# A nanobody against a bacterial thioredoxin domain-containing protein

A leucine projected from a surface loop of the target, a bacterial thioredoxin domain-containing protein, offering a nonpolar side chain for a binder to cover. Beside it lay a helical stretch bearing isoleucine, valine and arginine. Binding was never measured, and every structure and effect described here came from a predictive model.

Target sequence: MRELRAAGRPVFVNFTAAWCITCQVNDRVALSTANTRQLFSARSVAYLVADWTRHDPAITRQLERYGRSGVPLYLLYSPTTETPVVLPQLLTEDRVAQALNTL

Starting nanobody: EVQLQASGGGFVQPGGSLRLSCAASGATSSVEYMGWFRQAPGKEREFVSAISRYNANAHYYADSVKGRFTISRDNSKNTVYLQMNSLRAEDTATYYCAWVAADEYGEVTYYWGQGTQVTVSS

Structure prediction before any mutation:
């Protein structure tokens, strides 16, 4: 992740799990859509997945840093700031676009 | 505070069609999506389809059902529909309708129906 930000790319981190119903909805309605893929591509956003399906301890610690005991958690890192934007737990294409406009 | 009644399941041969309905009662003003999930025995519940409460052109499908299933809604009746065509044995599952709301604090609430069985077998 640090190398991508050093290269000037925004980073979107998707904390998710296969059993997570909210994560399934968000993926299908807001993240894996053609419109959102085009927006990520236009901004050169690096898309990273933190897969918590089996409760990986490193991912659990990252969730706890943001006051979360579970998924979803969506973080958008600007190439110029250290603090990410935390997106809403229930996403729409518009909410993702709004976060990208803060870059 | 939202109550859901799902119907339309049944037994059908491969290649057949079924239409599921899910009617809601109660307060629906915070609902953003209405949709369908399914669960086969021994598997996790999986996404099938969703439609936006506010934009009828915002509809979504799992890859496994694209081109065969069509979601629609009638907001005046608080009802979401799933037209299932070209059914396959792999579509056999309990189908659950879901209405998905988010409150002003960002907390997500799911309202689930009791499920309706769809069985596709020769």
């Amino acid at each position: 992740m640090r190398e991508l930000r050093a290269a000037g790319r925004p980073v979107f981190v998707n904390f998710t799990a296969a059993w997570c119903i909210t994560c399934q909805v968000n993926d299908r309605v807001a993240l894996s859509t053609a419109n959102t893929r085009q927006l990520f591509s236009a901004r050169s956003v690096a898309y990273l997945v933190a897969d918590w399906t089996r409760h990986d301890p490193a991912i659990t610690r990252q969730l706890e840093r943001y006051g979360r005991s579970g998924v979803p958690l969506y973080l958008l890192y600007s190439p110029t700031t250290e603090t990410p934007v935390v997106l809403p737990q229930l996403l729409t294409e518009d909410r993702v676009a709004q976060a990208l406009n803060t870059l | 505070e939202v109550q859901l009644q799902a119907s339309g399941g049944g037994f059908v041969q491969p290649g057949g069609s079924l239409r599921l309905s899910c009617a809601a009662s109660g307060a629906t003003s915070s609902v953003e999506y209405m949709g369908w999930f399914r669960q086969a025995p021994g598997k996790e519940r999986e996404f099938v389809s969703a439609i936006s409460r506010y934009n009828a052109n915002a509809h979504y499908y799992a890859d496994s059902v694209k081109g065969r299933f069509t979601i629609s809604r009638d907001n005046s009746k608080n009802t979401v529909y799933l037209q299932m065509n070209s059914l396959r044995a792999e579509d056999t599952a309990t189908y659950y309708c879901a209405w998905v709301a988010a409150d002003e604090y960002g907390e997500v609430t799911y309202y689930w129906g009791q499920g309706t069985q769809v069985t596709v077998s020769s």

Numbering runs sequentially along each chain and follows no antibody scheme. Initially, nanobody E32, Y33, V100, A102 and V108 surrounded that leucine, target L90, and E32 formed a salt bridge with target R95. Framework residues and Y110 of CDR3 covered the target helix from I21 to V29. Each mutant was made from, and compared with, the baseline, the best design up to that point.

## A50R

A50R was predicted to weaken the interaction greatly. The CDR2 alanine had only grazed target V29, and with arginine no reliable complex emerged. A long, charged side chain was probably ill-suited to this nonpolar spot.

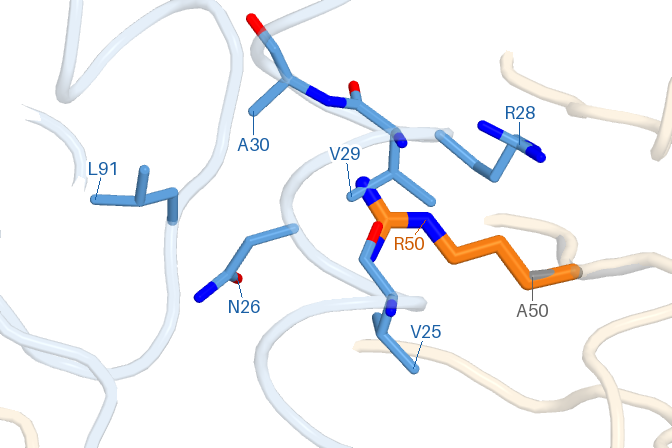
A50R on the earlier pose near target V25, R28 and V29, with the old side chain gray, the new one orange and target residues blue. These views use one predicted model apiece and draw its polar contacts as dashes; the text follows the consensus of the predictions, so the two can differ.

## E32L, V100S and Y110L

With E32L, V100S and Y110L, the baseline remained the better predicted binder. The mutations removed the charge facing target R95, made a contact with target L90 polar, and took away the tyrosine hydrogen-bonded to target T22. The pose became uncertain, and no single cause could be assigned.

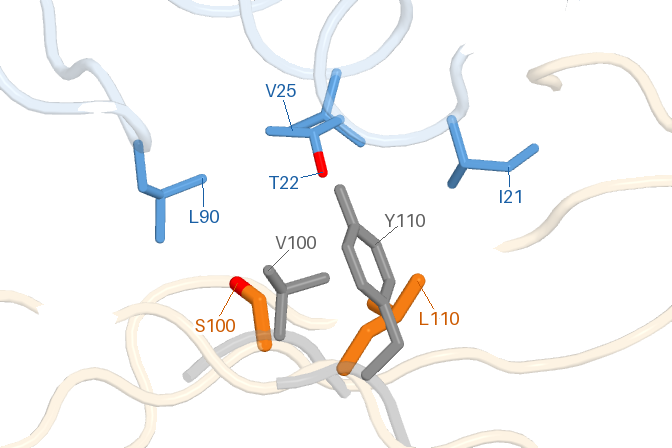
Y110L and V100S on the earlier pose, with target I21, T22, V25 and L90.

## E32G, A102G and V108N

The E32G, A102G and V108N mutant was expected to bind about as well as the baseline and was set aside. All three positions left target L90, and the salt bridge to target R95 disappeared. In a shifted pose, N108 hydrogen-bonded to target Q89 and framework E44 paired with target R54, perhaps compensating.

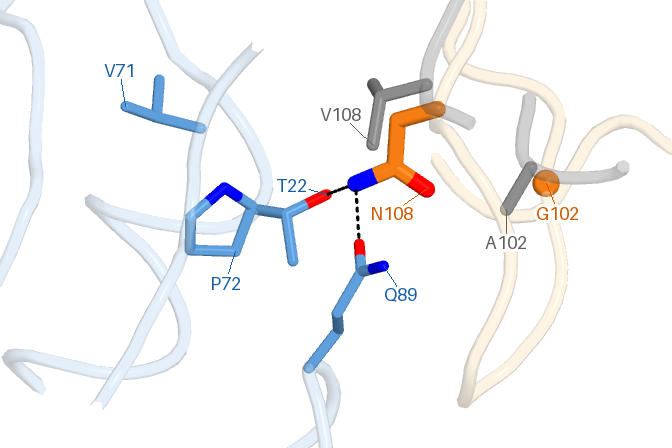
V108N and A102G, with the old binder laid onto the new pose, near target T22 and Q89.

## E32N, G106A and V108Y

Together, E32N, G106A and V108Y likely disfavored complex formation. Asparagine lacked the charge to pair with target R95, while the CDR3 mutations added bulk near target Q89 and L90. Crowding was possible, but the model settled on no pose that could confirm it.

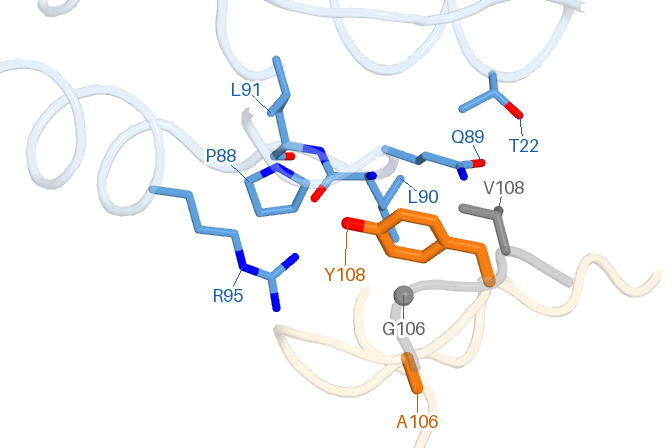
V108Y and G106A on the earlier pose, with target Q89, L90 and R95.

## Y33V

The predicted binding of Y33V fell far below the baseline's. This CDR1 tyrosine had lain against target V29, L90 and T92 and hydrogen-bonded to the backbone of target L91. Valine gave no credible complex, presumably because it was too short to span helix and loop.

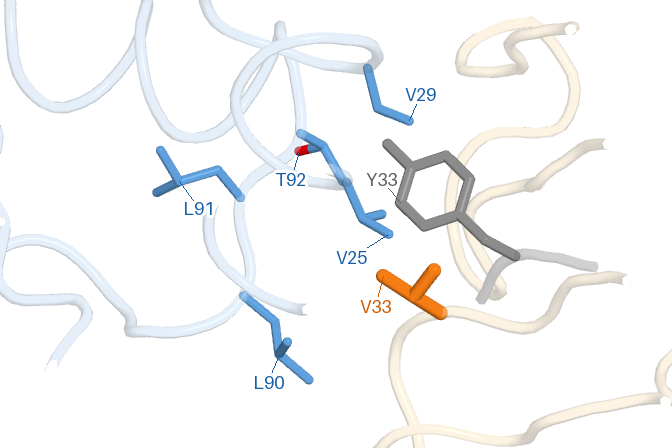
Y33V with target V29, L90, L91 and T92.

## A101F, G106Q and Y110R

In the computations, A101F, G106Q and Y110R weakened binding severely. Two small CDR3 residues that had brushed target L90 and Q89 grew much larger, and a cation replaced the ring lying on target I21, T22 and V25. With no dependable pose, their effects could not be separated.

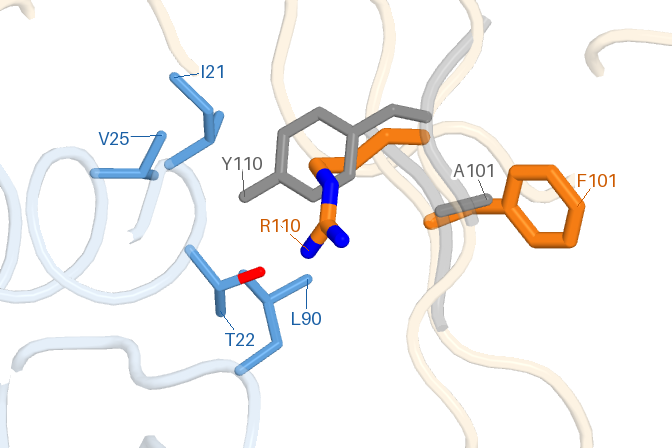
Y110R and A101F on the earlier pose, with target I21, T22, V25 and L90.

## Y33N, G106K and Y110F

Y33N, G106K and Y110F made the modelled interaction much weaker, leaving no well-defined complex. Phenylalanine kept a ring but lacked a hydroxyl to offer target T22, and lysine added charge near target Q89. Judging from Y33V, shortening residue 33 might alone have sufficed.

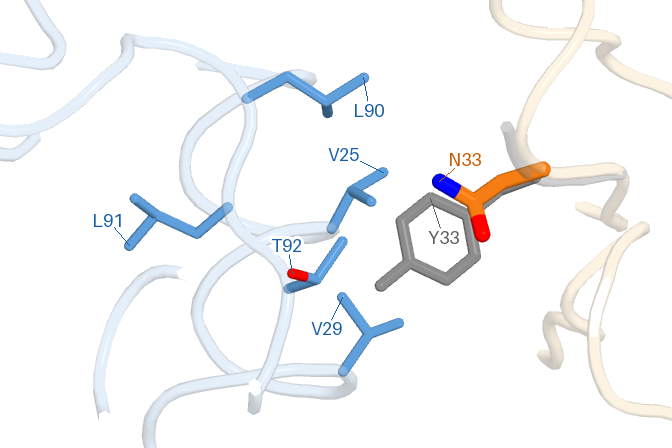
Y33N on the earlier pose, with target V29, L90 and L91.

## A50L

With A50L, the baseline was far outperformed in predicted binding, and this mutant replaced it. Where alanine had scarcely reached target V29, leucine rested against target V25, probably filling a nonpolar gap that arginine could not suit. The gain came despite the loss of backbone hydrogen bonds from F47 to target Q24 and from Y60 to target V29.

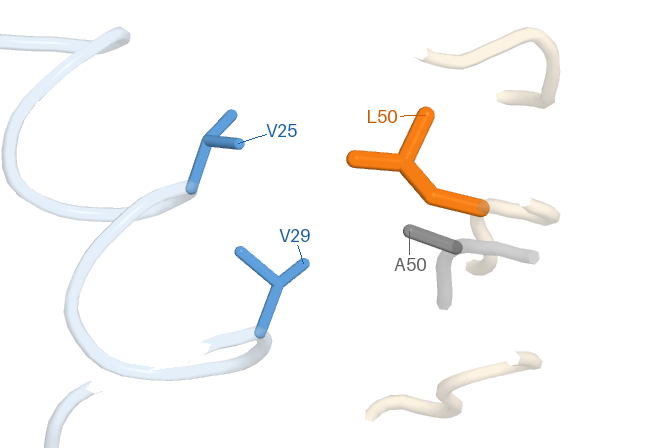
A50L with target V25 and V29.

## L50I and E107L

The L50I and E107L mutant was predicted to bind less well than the new baseline. Isoleucine still met target V25, although its branch near the backbone may have fitted less snugly. Leucine at 107 gave up the glutamate's hydrogen bond to target Q89. Either could have been responsible.

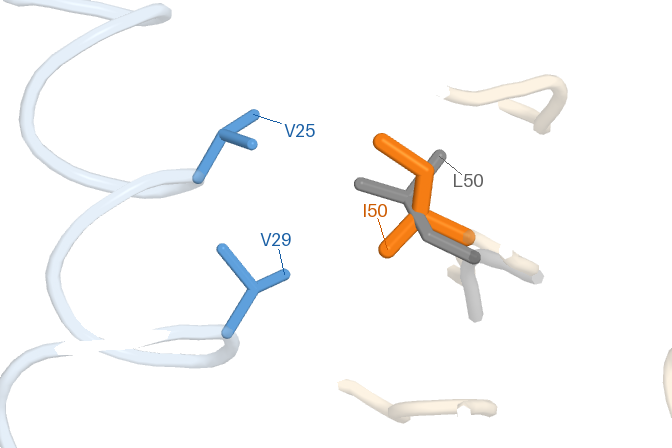
L50I with target V25 and V29.

## G106Y and E107P

G106Y with E107P likely left complex formation unaffected, so the baseline stood. Y106 found no lasting partner and P107 only skimmed target Q89, while F47 regained its backbone hydrogen bond to target Q24. The bond from E107 to target Q89 thus appeared dispensable, at least here.

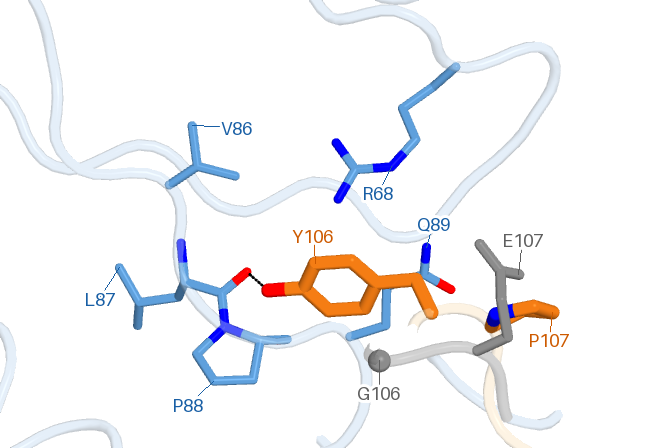
G106Y and E107P with target R68, P88 and Q89.

## A102V and Y110E

The predicted binding of the A102V and Y110E mutant paralleled the baseline's, and neither mutation was kept. V102 stayed on target L90, and E110 preserved contact with target I21 and the hydrogen bonds to target T22, suggesting that a ring was not essential. The pose moved, however: E32 parted from target R95, and Y33 traded target L90 and L91 for V25.

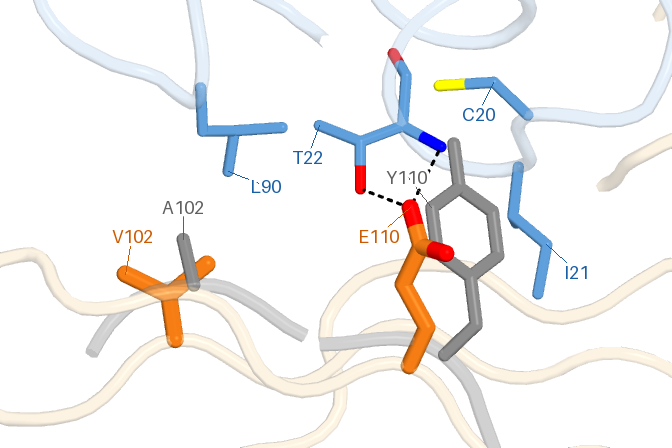
Y110E and A102V, with the old binder laid onto the new pose, near target I21, T22 and L90.

## Y54R, V100I and A102L

In the computations, Y54R, V100I and A102L strengthened binding, and all three entered the baseline. Residue 54 of CDR2 had no stable contact before or after. Residues 100 and 102 kept their partner, target L90, and their larger aliphatic side chains plausibly buried it more fully, though no mutation was tested alone.

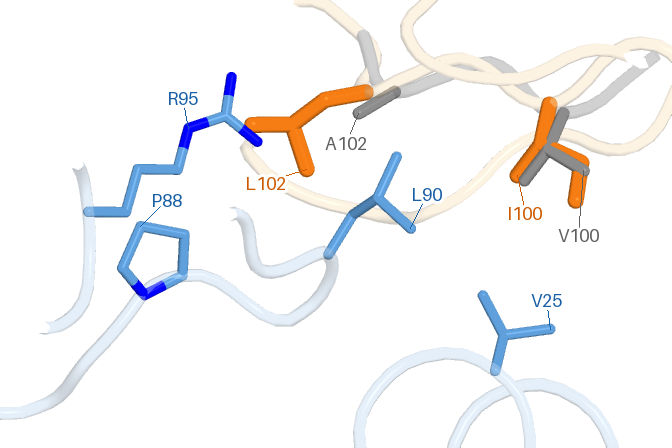
A102L and V100I with target V25, P88, L90 and R95.

## Y33L, L50V and V108H

Y33L, L50V and V108H were predicted to weaken the interaction sharply, and no convincing pose remained. Leucine's side chain could not hydrogen-bond to target L91, valine had less reach toward target V25, and histidine brought a polar ring beside target L90. Each was a plausible contributor.

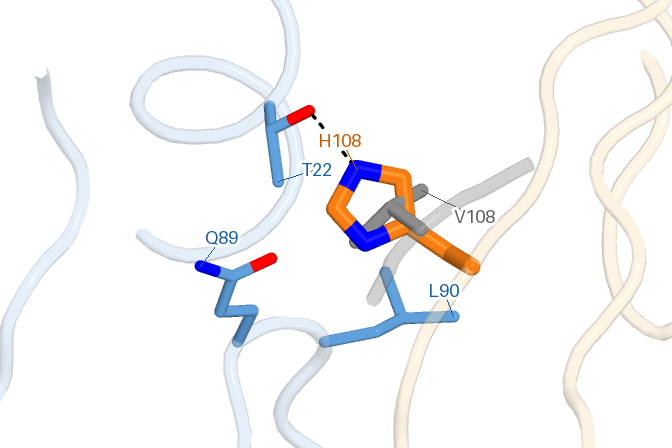
V108H with target T22, Q89 and L90.

## A56P and Y105D

With A56P and Y105D, the baseline was surpassed in predicted binding, and both mutations were carried forward. Neither position, in CDR2 and CDR3 respectively, held a steady contact before or after. Framework F47 recovered its backbone hydrogen bond to target Q24, but contacts otherwise left the improvement unexplained.

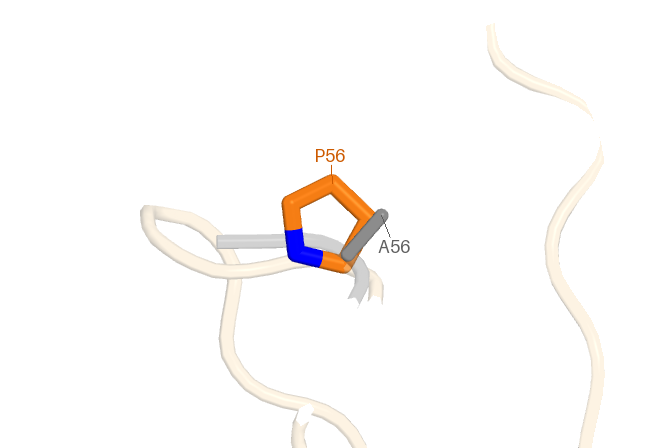
A56P, with no target residue near enough to be drawn.

## E32I, G106N and V108Y

The E32I, G106N and V108Y mutant was expected to bind far worse than the baseline. I32 left target L90 and R95, and N106 lost the backbone hydrogen bond that glycine had by then formed with target Q89. Y108 reached target T22, V25 and L90, but may have displaced Y33, which lost its hold on target L90 and L91.

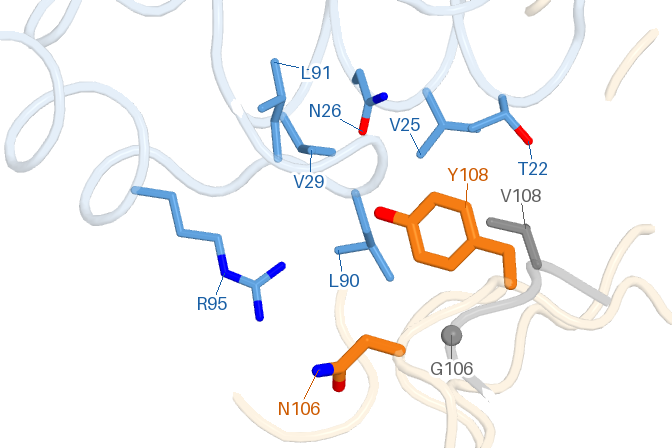
V108Y and G106N, with the old binder laid onto the new pose, near target T22, V25 and L90.

## Y33E, R54K and I100V

Y33E, R54K and I100V likely disfavored complex formation strongly. E33 only brushed target V25, V29 and L90 and made no hydrogen bond to target L91. V100 still touched target L90, and residue 54 remained without a stable partner. Exchanging a ring for a charge among nonpolar residues was the likeliest cause.

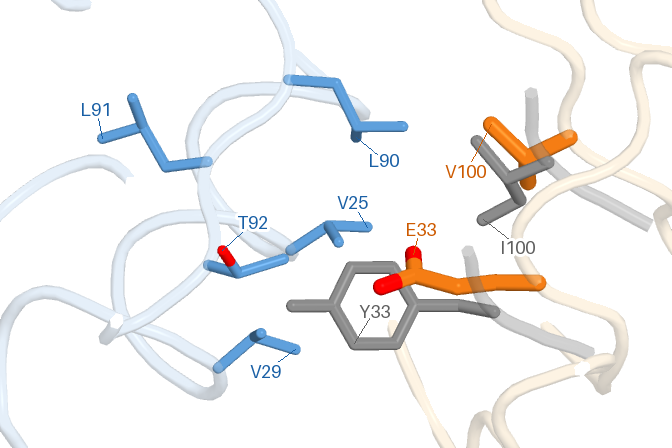
Y33E and I100V with target V25, V29, L90 and L91.

## E32R and A101D

The predicted binding of the E32R and A101D mutant fell far short of the baseline's. R32 set a positive charge near target R95, replacing a salt bridge with probable repulsion, and D101 lost alanine's light contact with target L90. I100 also left target L90, and Y33 lost its hydrogen bond to target L91.

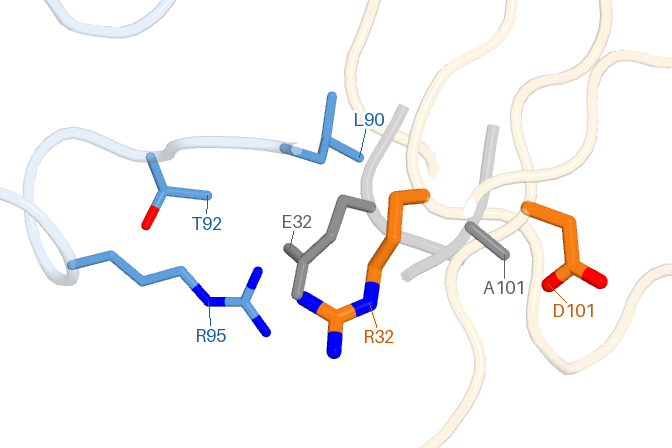
E32R and A101D with target L90, T92 and R95.

## The best design

The best design carried A50L, Y54R, A56P, V100I, A102L and Y105D. Its interface was modelled with confidence, and its predicted binding far exceeded that of the starting nanobody.

Its sequence: EVQLQASGGGFVQPGGSLRLSCAASGATSSVEYMGWFRQAPGKEREFVSLISRRNPNAHYYADSVKGRFTISRDNSKNTVYLQMNSLRAEDTATYYCAWIALDEDGEVTYYWGQGTQVTVSS

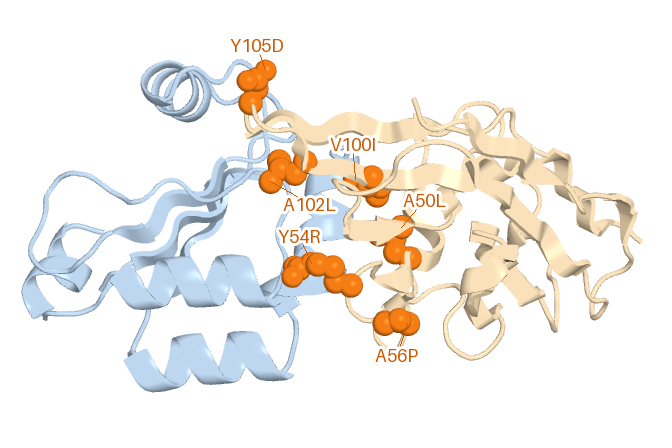
The whole complex, with the target pale blue, the nanobody pale orange and side chains differing from the start as orange spheres.

## What the target wanted

The predictions favored nonpolar cover for both helix and loop. Single mutations gave the clearest evidence, supporting leucine at nanobody position 50 against target V25, and tyrosine at 33 spanning target V29 and L90. Aliphatic I100, L102 and V108 completed the enclosure of target L90, although their support came only from combinations.

Around this core, the best model paired E32 with target R95, the G106 backbone with target Q89, and Y110 with target T22, where glutamate also hydrogen-bonded. Framework F37 and R45 covered target I21, while F47, Y60 and D63 engaged target R28, the last through a salt bridge. Individual polar contacts, even that with target R95, could sometimes be lost without predicted cost.

The predictions argued against arginine at nanobody position 50 and against replacing Y33 with a smaller or charged residue. More tentatively, they disfavored a positive charge facing target R95 and bulky rings at nanobody position 108.